Side-chain changes in a minibinder for 4a-hydroxytetrahydrobiopterin dehydratase

The target was 4a-hydroxytetrahydrobiopterin dehydratase.

Target sequence: MNAISELAGLDAHHPDVDLRYDGVIVRLITVAPDYYGLSERDLALARQISTIARKLGVPADPSIVQTVLVTIDARDIPTVKPFWRAVLGYQDRDDSPEDLVDPRGRGASLWFQKIGAPDPERNRMHIDIWVPPDQAQARIAAAIAAGGHLVTDEYAPAWWTLADPEGNLADVATTMSRD

Starting binder: MKKVVKKRNGKLYLYDLETKKEEEKTLSELLDNEVDPSEVYLENIKGRLSLTMVFSPNGSSSSSQ

Computed backbone of the complex, before any changes:
């Protein structure tokens, strides 16, 4: 715990640091009026953090990286999006009309997926789980062993759609086959 | 901020915002070969590149129970 606390004590002026009971997650991204992505500032911080982690003897484990999003199927996104913005206190993303994000960076983002005719036998919401590409198959296998089933792999390796025993959907997604 | 990272066709580039020139680099080269690639995960979520670093005292804190 103390070694993790010292790592997090880097002073989070720029990085998004998530200090947990059993570890530290540091997300490095630049958010500026005209740029949202990875910059040289983030690269410099990564080098500093690596040096500190090595000094403190704290091992890295990037295999557990995960991002969770909620997908909402909508026939008319402009009609439903204002409700979700208001009830969650989220904000639009400047560069994505289909997204809502937590301005504090804590809650799962929402993505609105345009659909035509809804399937009355399925929920209009599902969970997206973004994992490293080399973790996706193990995650899928574990979900199936726990009672789920594969609905489609048509878009693999970008994502697979799974369902629980009652048909509630989840997507396991990776950054592969996306640019 | 003078330089940013871009990804195209599975390749990474360090792009200079002032000169508008870019150079293809590996992730390790972007980090001046000072960070073990096993210490970082490059994410591209909805077109945004980021780096995530995860540290755990034992490396076994996940749901492997």
């Amino acid at each position: 715990m103390n070694a993790i606390s010292e790592l997090a004590g880097l002073d989070a002026h720029h990085p998004d640091v998530d200090l947990r009971y059993d570890g530290v997650i540091v997300r490095l991204i630049t958010v500026a009026p005209d740029y949202y992505g990875l910059s040289e500032r983030d690269l410099a911080l990564a080098r500093q953090i690596s040096t500190i982690a090595r000094k403190l003897g704290v091992p890295a484990d990037p295999s557990i990286v995960q991002t969770v999003l909620v997908t909402i199927d909508a026939r008319d996104i402009p009609t439903v999006k204002p409700f979700w913005r208001a009830v969650l206190g989220y904000q639009d993303r400047d560069d994505s009309p289909e997204d809502l994000v937590d301005p504090r960076g804590r809650g799962a983002s929402l993505w609105f997926q345009k659909i035509g005719a809804p399937d009355p036998e399925r929920n209009r919401m599902h969970i997206d789980i973004w994992v490293p590409p080399d973790q996706a198959q193990a995650r899928i296998a574990a979900a199936i062993a726990a009672g789920g089933h594969l609905v489609t792999d048509e878009y693999a390796p970008a994502w697979w759609t799974l369902a629980d025993p009652e048909g509630n959907l989840a997507d396991v997604a990776t950054t592969m086959s996306r640019d | 901020m003078k330089k940013v990272v871009k990804k195209r066709n599975g390749k990474l580039y360090l792009y200079d915002l002032e000169t508008k020139k870019e150079e293809e680099k590996t992730l390790s080269e972007l980090l001046d070969n000072e960070v073990d690639p096993s210490e970082v995960y490059l994410e591209n979520i909805k077109g945004r590149l980021s780096l995530t670093m995860v540290f755990s005292p034992n490396g076994s804190s996940s749901s492997s129970q």

All structures and binding changes described here were predicted by computer, not measured in the laboratory.

The first variant was K3R+E39R+L49G. Binder K3 and L49 made backbone hydrogen bonds to target E40 and L38, respectively, while binder E39 hydrogen-bonded to target S50. Predicted affinity fell sharply relative to the starting design, which remained the reference. No reliable bound arrangement emerged to explain the loss. Glycine may have loosened a pairing strand, or arginine at 39 may have been repelled by the target's nearby arginines.

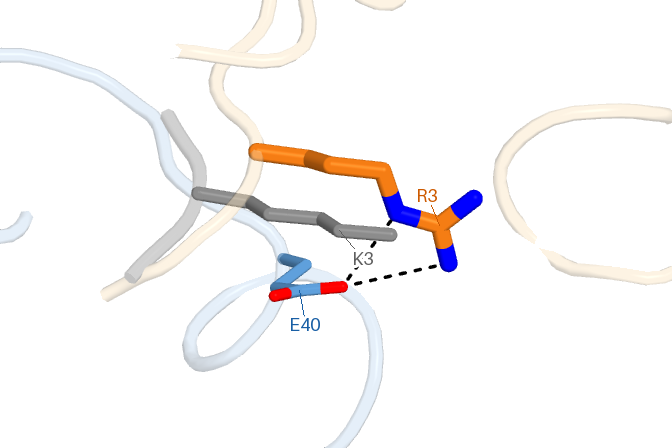
Binder mutation K3R beside target E40, with the old side chain gray, the new one orange and target residues blue. Throughout, dashed lines are the polar contacts of just the one model drawn; the text counts only contacts that most of the models share.

In V4I+V40I+M53F, binder V4 had rested on target Y35 and S39, V40 had grazed target P62, and M53 had lain against target L28, A46, I49 and S50. The mutations appeared to raise predicted affinity, and this variant became the reference. Binder F53 kept the backbone bond to target V26 and met A46, I49 and S50, while both isoleucines changed little. A rigid ring may fill that largely nonpolar site better, although its contribution was not isolated.

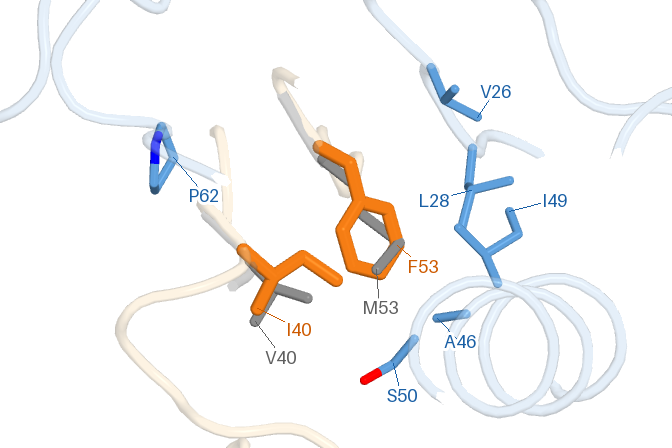
Binder M53F and V40I with target V26, L28, A46, I49, S50 and P62.

E34R+F53M+V54L altered binder E34, which formed a salt bridge with target R47, the ring at 53, and V54, which touched target I25, P62 and I64. Given these mutations, the binder was expected to bind worse, and they were dropped. The salt bridge vanished, and binder L54 missed target P62. Facing one arginine with another probably hurt, as may losing the ring.

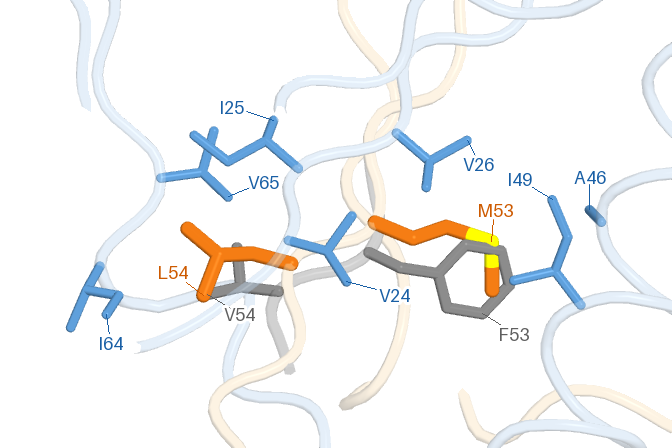
Binder F53M and V54L near target I25, V26, A46, I49 and I64.

D32R+E39F+L42M+F53W replaced binder D32 and E39, salt-bridged to target R47 and R54, respectively, along with the loosely engaged L42 and the ring against target A46, I49 and S50. Modelled affinity declined, leaving the reference unchanged. Binder R32 brought positive charge near target R47, F39 gave up the polar contacts, and W53 lost target A46. New packing of binder M42 on target L38 apparently could not compensate.

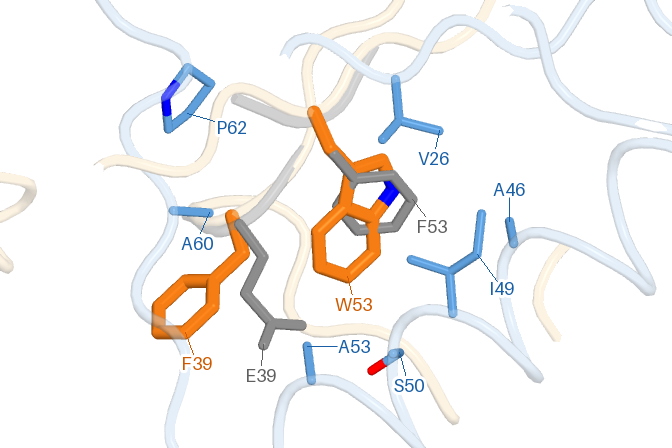
Binder F53W and E39F near target V26, A46, I49, S50 and A60.

Before I45V+L49F+S60V, binder I45 lay against target T67 and W130, L49 against target L38, and S60 at the fringe of target P59 and D61. Predicted affinity seemed to stay about where it was, and the reference stood. Binder V45 withdrew from target W130, F49 kept the packing on target L38 without the backbone bond, and V60 made no lasting contact. These positions appeared to have some latitude.

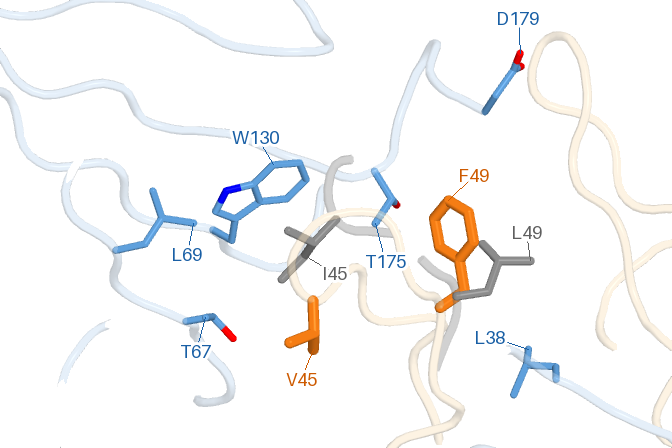
Binder L49F and I45V near target L38, T67 and W130.

L30M+E39A+V54R changed binder L30, which touched target L43, E39, which engaged target S50 and R54, and V54, which sat against target I25, P62 and I64. The model suggested that this variant would bind worse, so it was set aside. Binder M30 kept its packing, but A39 could make neither polar contact, and R54 put a charge among target I25, I64 and V65. Either of the last two could explain the decline.

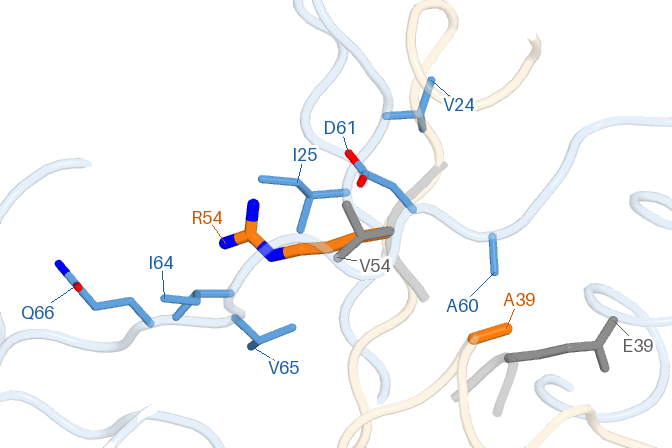
Binder V54R and E39A near target I25, A60, D61, I64 and V65.

In E43Q+K46R+L49M+S50E, binder E43 had hydrogen-bonded to target T67, K46 had rested on target W111 and W130, and L49 and S50 had touched target L38 and I29, respectively. Computed affinity rose, and all four mutations entered the reference. Binder R46 formed salt bridges with target E98 and D99 while staying against W111, and binder E50 paired with target R27. Binder Q43 and M49 kept similar side-chain contacts. Better charge matching was a plausible cause, since arginine's broad charged group can engage two carboxylates at once.

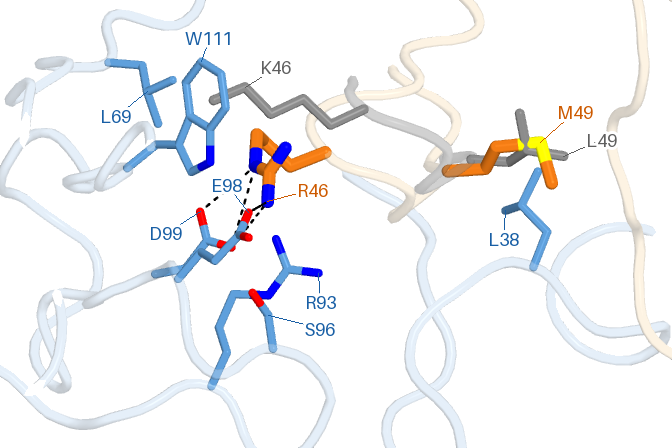
Binder K46R and L49M near target L38, R93, E98, D99 and W111.

E34K+Y41R+R46K involved binder E34 and R46, salt-bridged to target R47 and to target E98 and D99, respectively, and Y41, which nestled among target P62, V65, V131, P132 and P133. It appeared to leave predicted affinity lower and was not kept. Both lysines lost the salt bridges. Binder R41 gained one with target D134 but surrendered target V131 and P133, suggesting that a ring suited this proline-rich surface better.

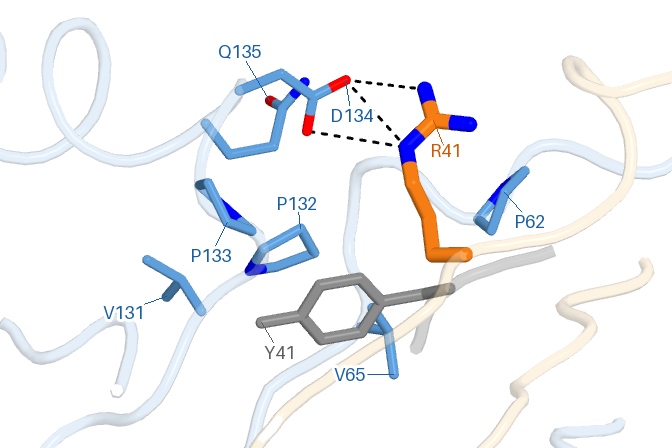
Binder Y41R with target P62, V65, V131, P132, P133 and D134.

K7M+M49L+E50S removed binder K7, hydrogen-bonded to the backbone of target T175, M49, against target L38, and E50, paired with target R27. With these mutations the binder was expected to bind much as before, and the reference was retained. Binder M7 only brushed target T175, L49 still met target L38, and S50 touched target R27 and I29. The salt bridge at 50 thus seemed dispensable, pointing toward binder R46, or possibly Q43, as the source of the earlier gain.

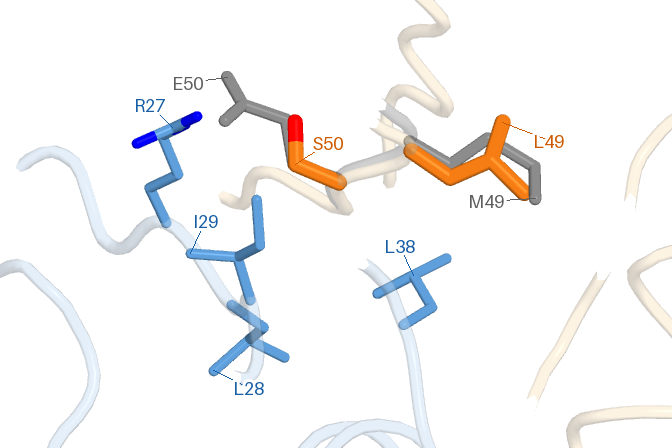
Binder E50S and M49L near target R27, L28, I29 and L38.

K7M+T52I+F55L again replaced the lysine bonded to target T175, together with binder T52, which touched target V65, and F55, which lay among target V26, I49, A53, V58, P59 and A60. Predicted affinity increased, making this variant the reference. Binder M7 settled against target T175, I52 reached target R27 as well as V65, and L55 met target L7, V24 and A60. The neighboring binder S56 gained a backbone bond to target P59. Isoleucine favors strands and leucine may have let the strand's end sit better, but their effects were not separated.

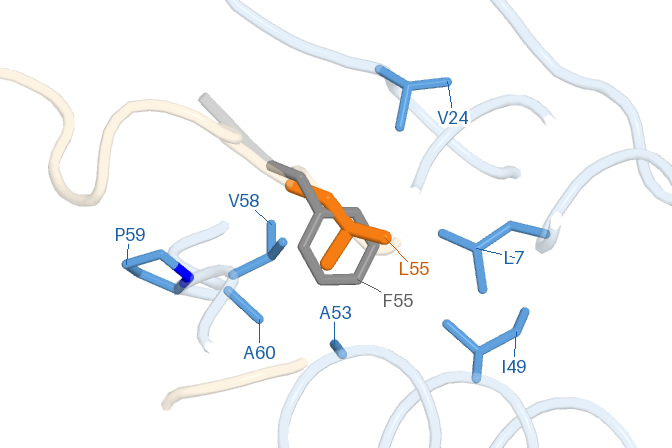
Binder F55L with target L7, V24, I49, A53, V58, P59 and A60.

E39F+I52A+F53L changed binder E39, hydrogen-bonded to target S50, I52, against target R27 and V65, and F53, against target A46, I49 and S50. Modelled affinity came out far lower, and the variant was discarded. Binder F39 traded its hydrogen bond for packing on target A53 and P59, A52 scarcely reached the target, and L53 exchanged target S50 for L28. Shrinking two adjacent strand residues probably left the center of the interface underfilled.

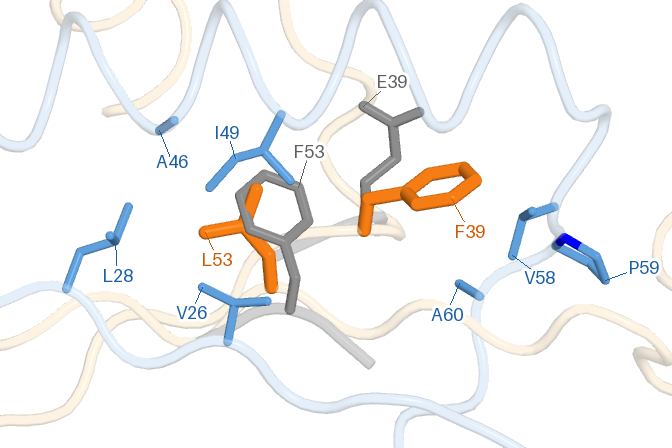
Binder F53L and E39F near target V26, L28, A46, I49 and P59.

In E34N+G47F+E50P+S56H, binder E34 and E50 had paired with target R47 and R27, respectively, G47 had skimmed target Y36, and S56 had bonded to the backbone of target P59. The binder was predicted to bind worse with these mutations, which were not adopted. Binder H56 added hydrogen bonds to target D22 and D61, but F47 gained little and both salt bridges disappeared. Since serine had been tolerated at 50, any cost there more likely came from proline distorting the strand.

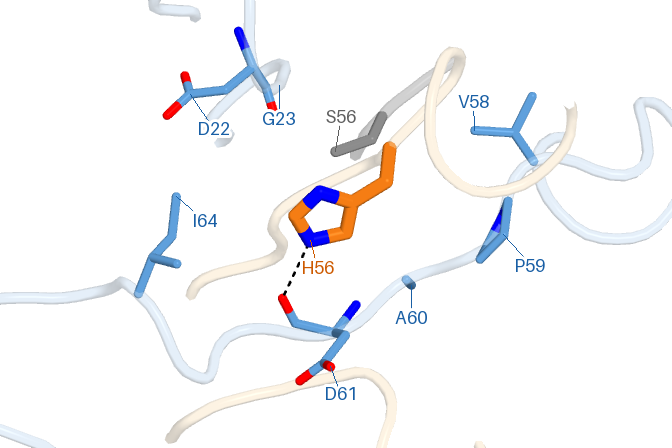
Binder S56H near target D22, P59, A60 and D61.

K2S+K3R+N44H+Q65E concerned binder K2 and K3, whose backbones bonded to target E40, N44, whose backbone bonded to target T175, and Q65, which had no stable partner. Computed affinity stayed roughly level, and the reference did not change. Binder S2 added a hydrogen bond and R3 a salt bridge to target E40, H44 leaned on target T175, and E65 stayed free. Such peripheral contacts may gain little over contact with water. The result also made K3R an unlikely cause of the first variant's collapse.

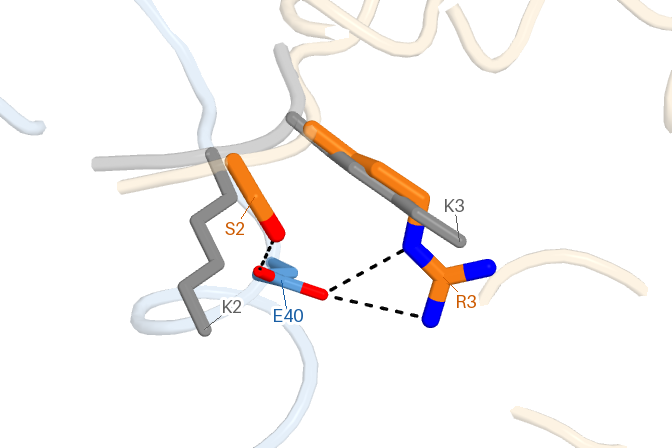
Binder K3R and K2S beside target E40.

I40L+L42Y+R46Y+R48I replaced the lightly engaged binder I40 and L42, along with R46, paired with target E98 and D99, and R48, which lay on target Y36 and R93. These mutations seemed to lower predicted affinity and were rejected. Binder L40 stayed marginal, Y42 reached target L38, and I48 kept its packing without a like charge near target R93. Binder Y46 rested on target W111 and W130 but lost both salt bridges, again suggesting that arginine mattered there.

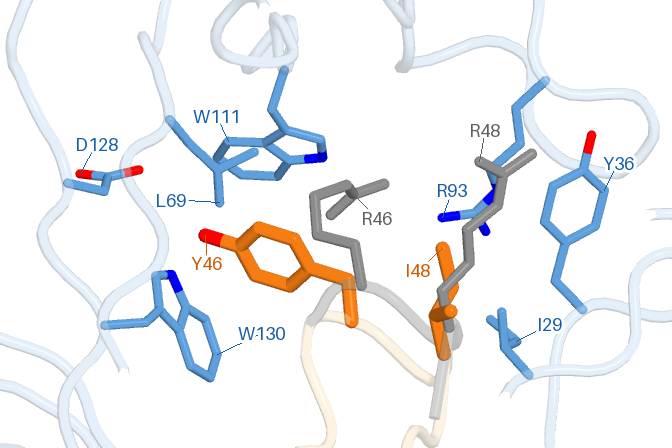
Binder R46Y and R48I near target Y36, R93, W111 and W130.

K3R+E50S+Q65N revisited binder K3, backbone-bonded to target E40, E50, paired with target R27, and the unengaged Q65. The variant was expected to bind about as well as the reference and did not displace it. Binder R3 again formed a salt bridge with target E40, S50 hydrogen-bonded to target R27, and N65 found no partner. Charge pairing at 3 and 50 again appeared to matter little.

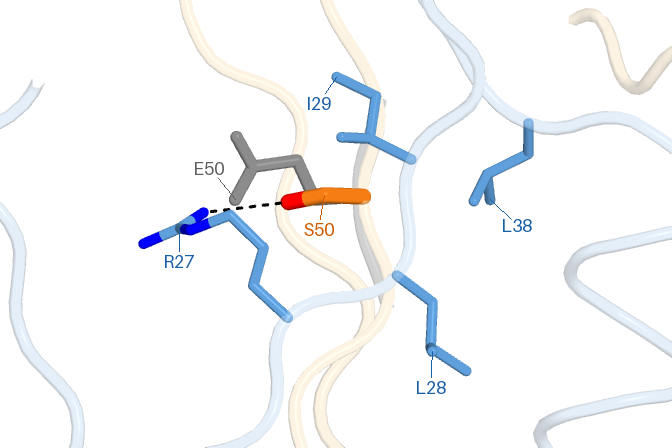
Binder E50S near target R27, L28 and I29.

The best design overall therefore carried V4I+K7M+V40I+E43Q+K46R+L49M+S50E+T52I+M53F+F55L. It was predicted to bind far better than the starting design, with a confidently modelled interface.

Final binder: MKKIVKMRNGKLYLYDLETKKEEEKTLSELLDNEVDPSEIYLQNIRGRMELIFVLSPNGSSSSSQ

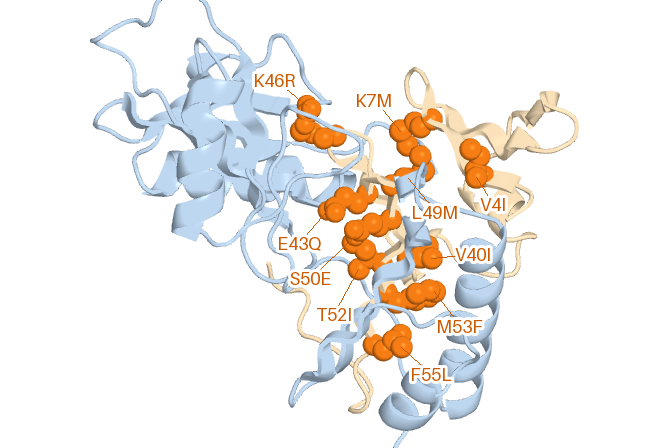
The final complex, with the target pale blue, the binder pale orange and the side chains that differ from the start as orange spheres.

Although mutations were always tested in groups, the predictions favored a consistent arrangement. At its center, a binder strand paired with the backbone of target V24, V26 and L28 and presented nonpolar side chains: L51, I52, F53, V54 and L55. Around it, the predictions favored binder acids at 32, 34 and 39 facing target R47, S50 and R54, tyrosine at 41 against the target's prolines, and arginine at 46 reaching target E98 and D99. Binder position 49 accepted leucine, methionine or phenylalanine, 50 accepted serine or glutamate, and tested changes at 2, 3, 60 and 65 made little apparent difference. The predictions disfavored variants that placed positive charge opposite the target's arginines, removed binder E39 or R46, shrank the residues at 52 and 53, or put glycine, proline or an extra arginine into the central strand.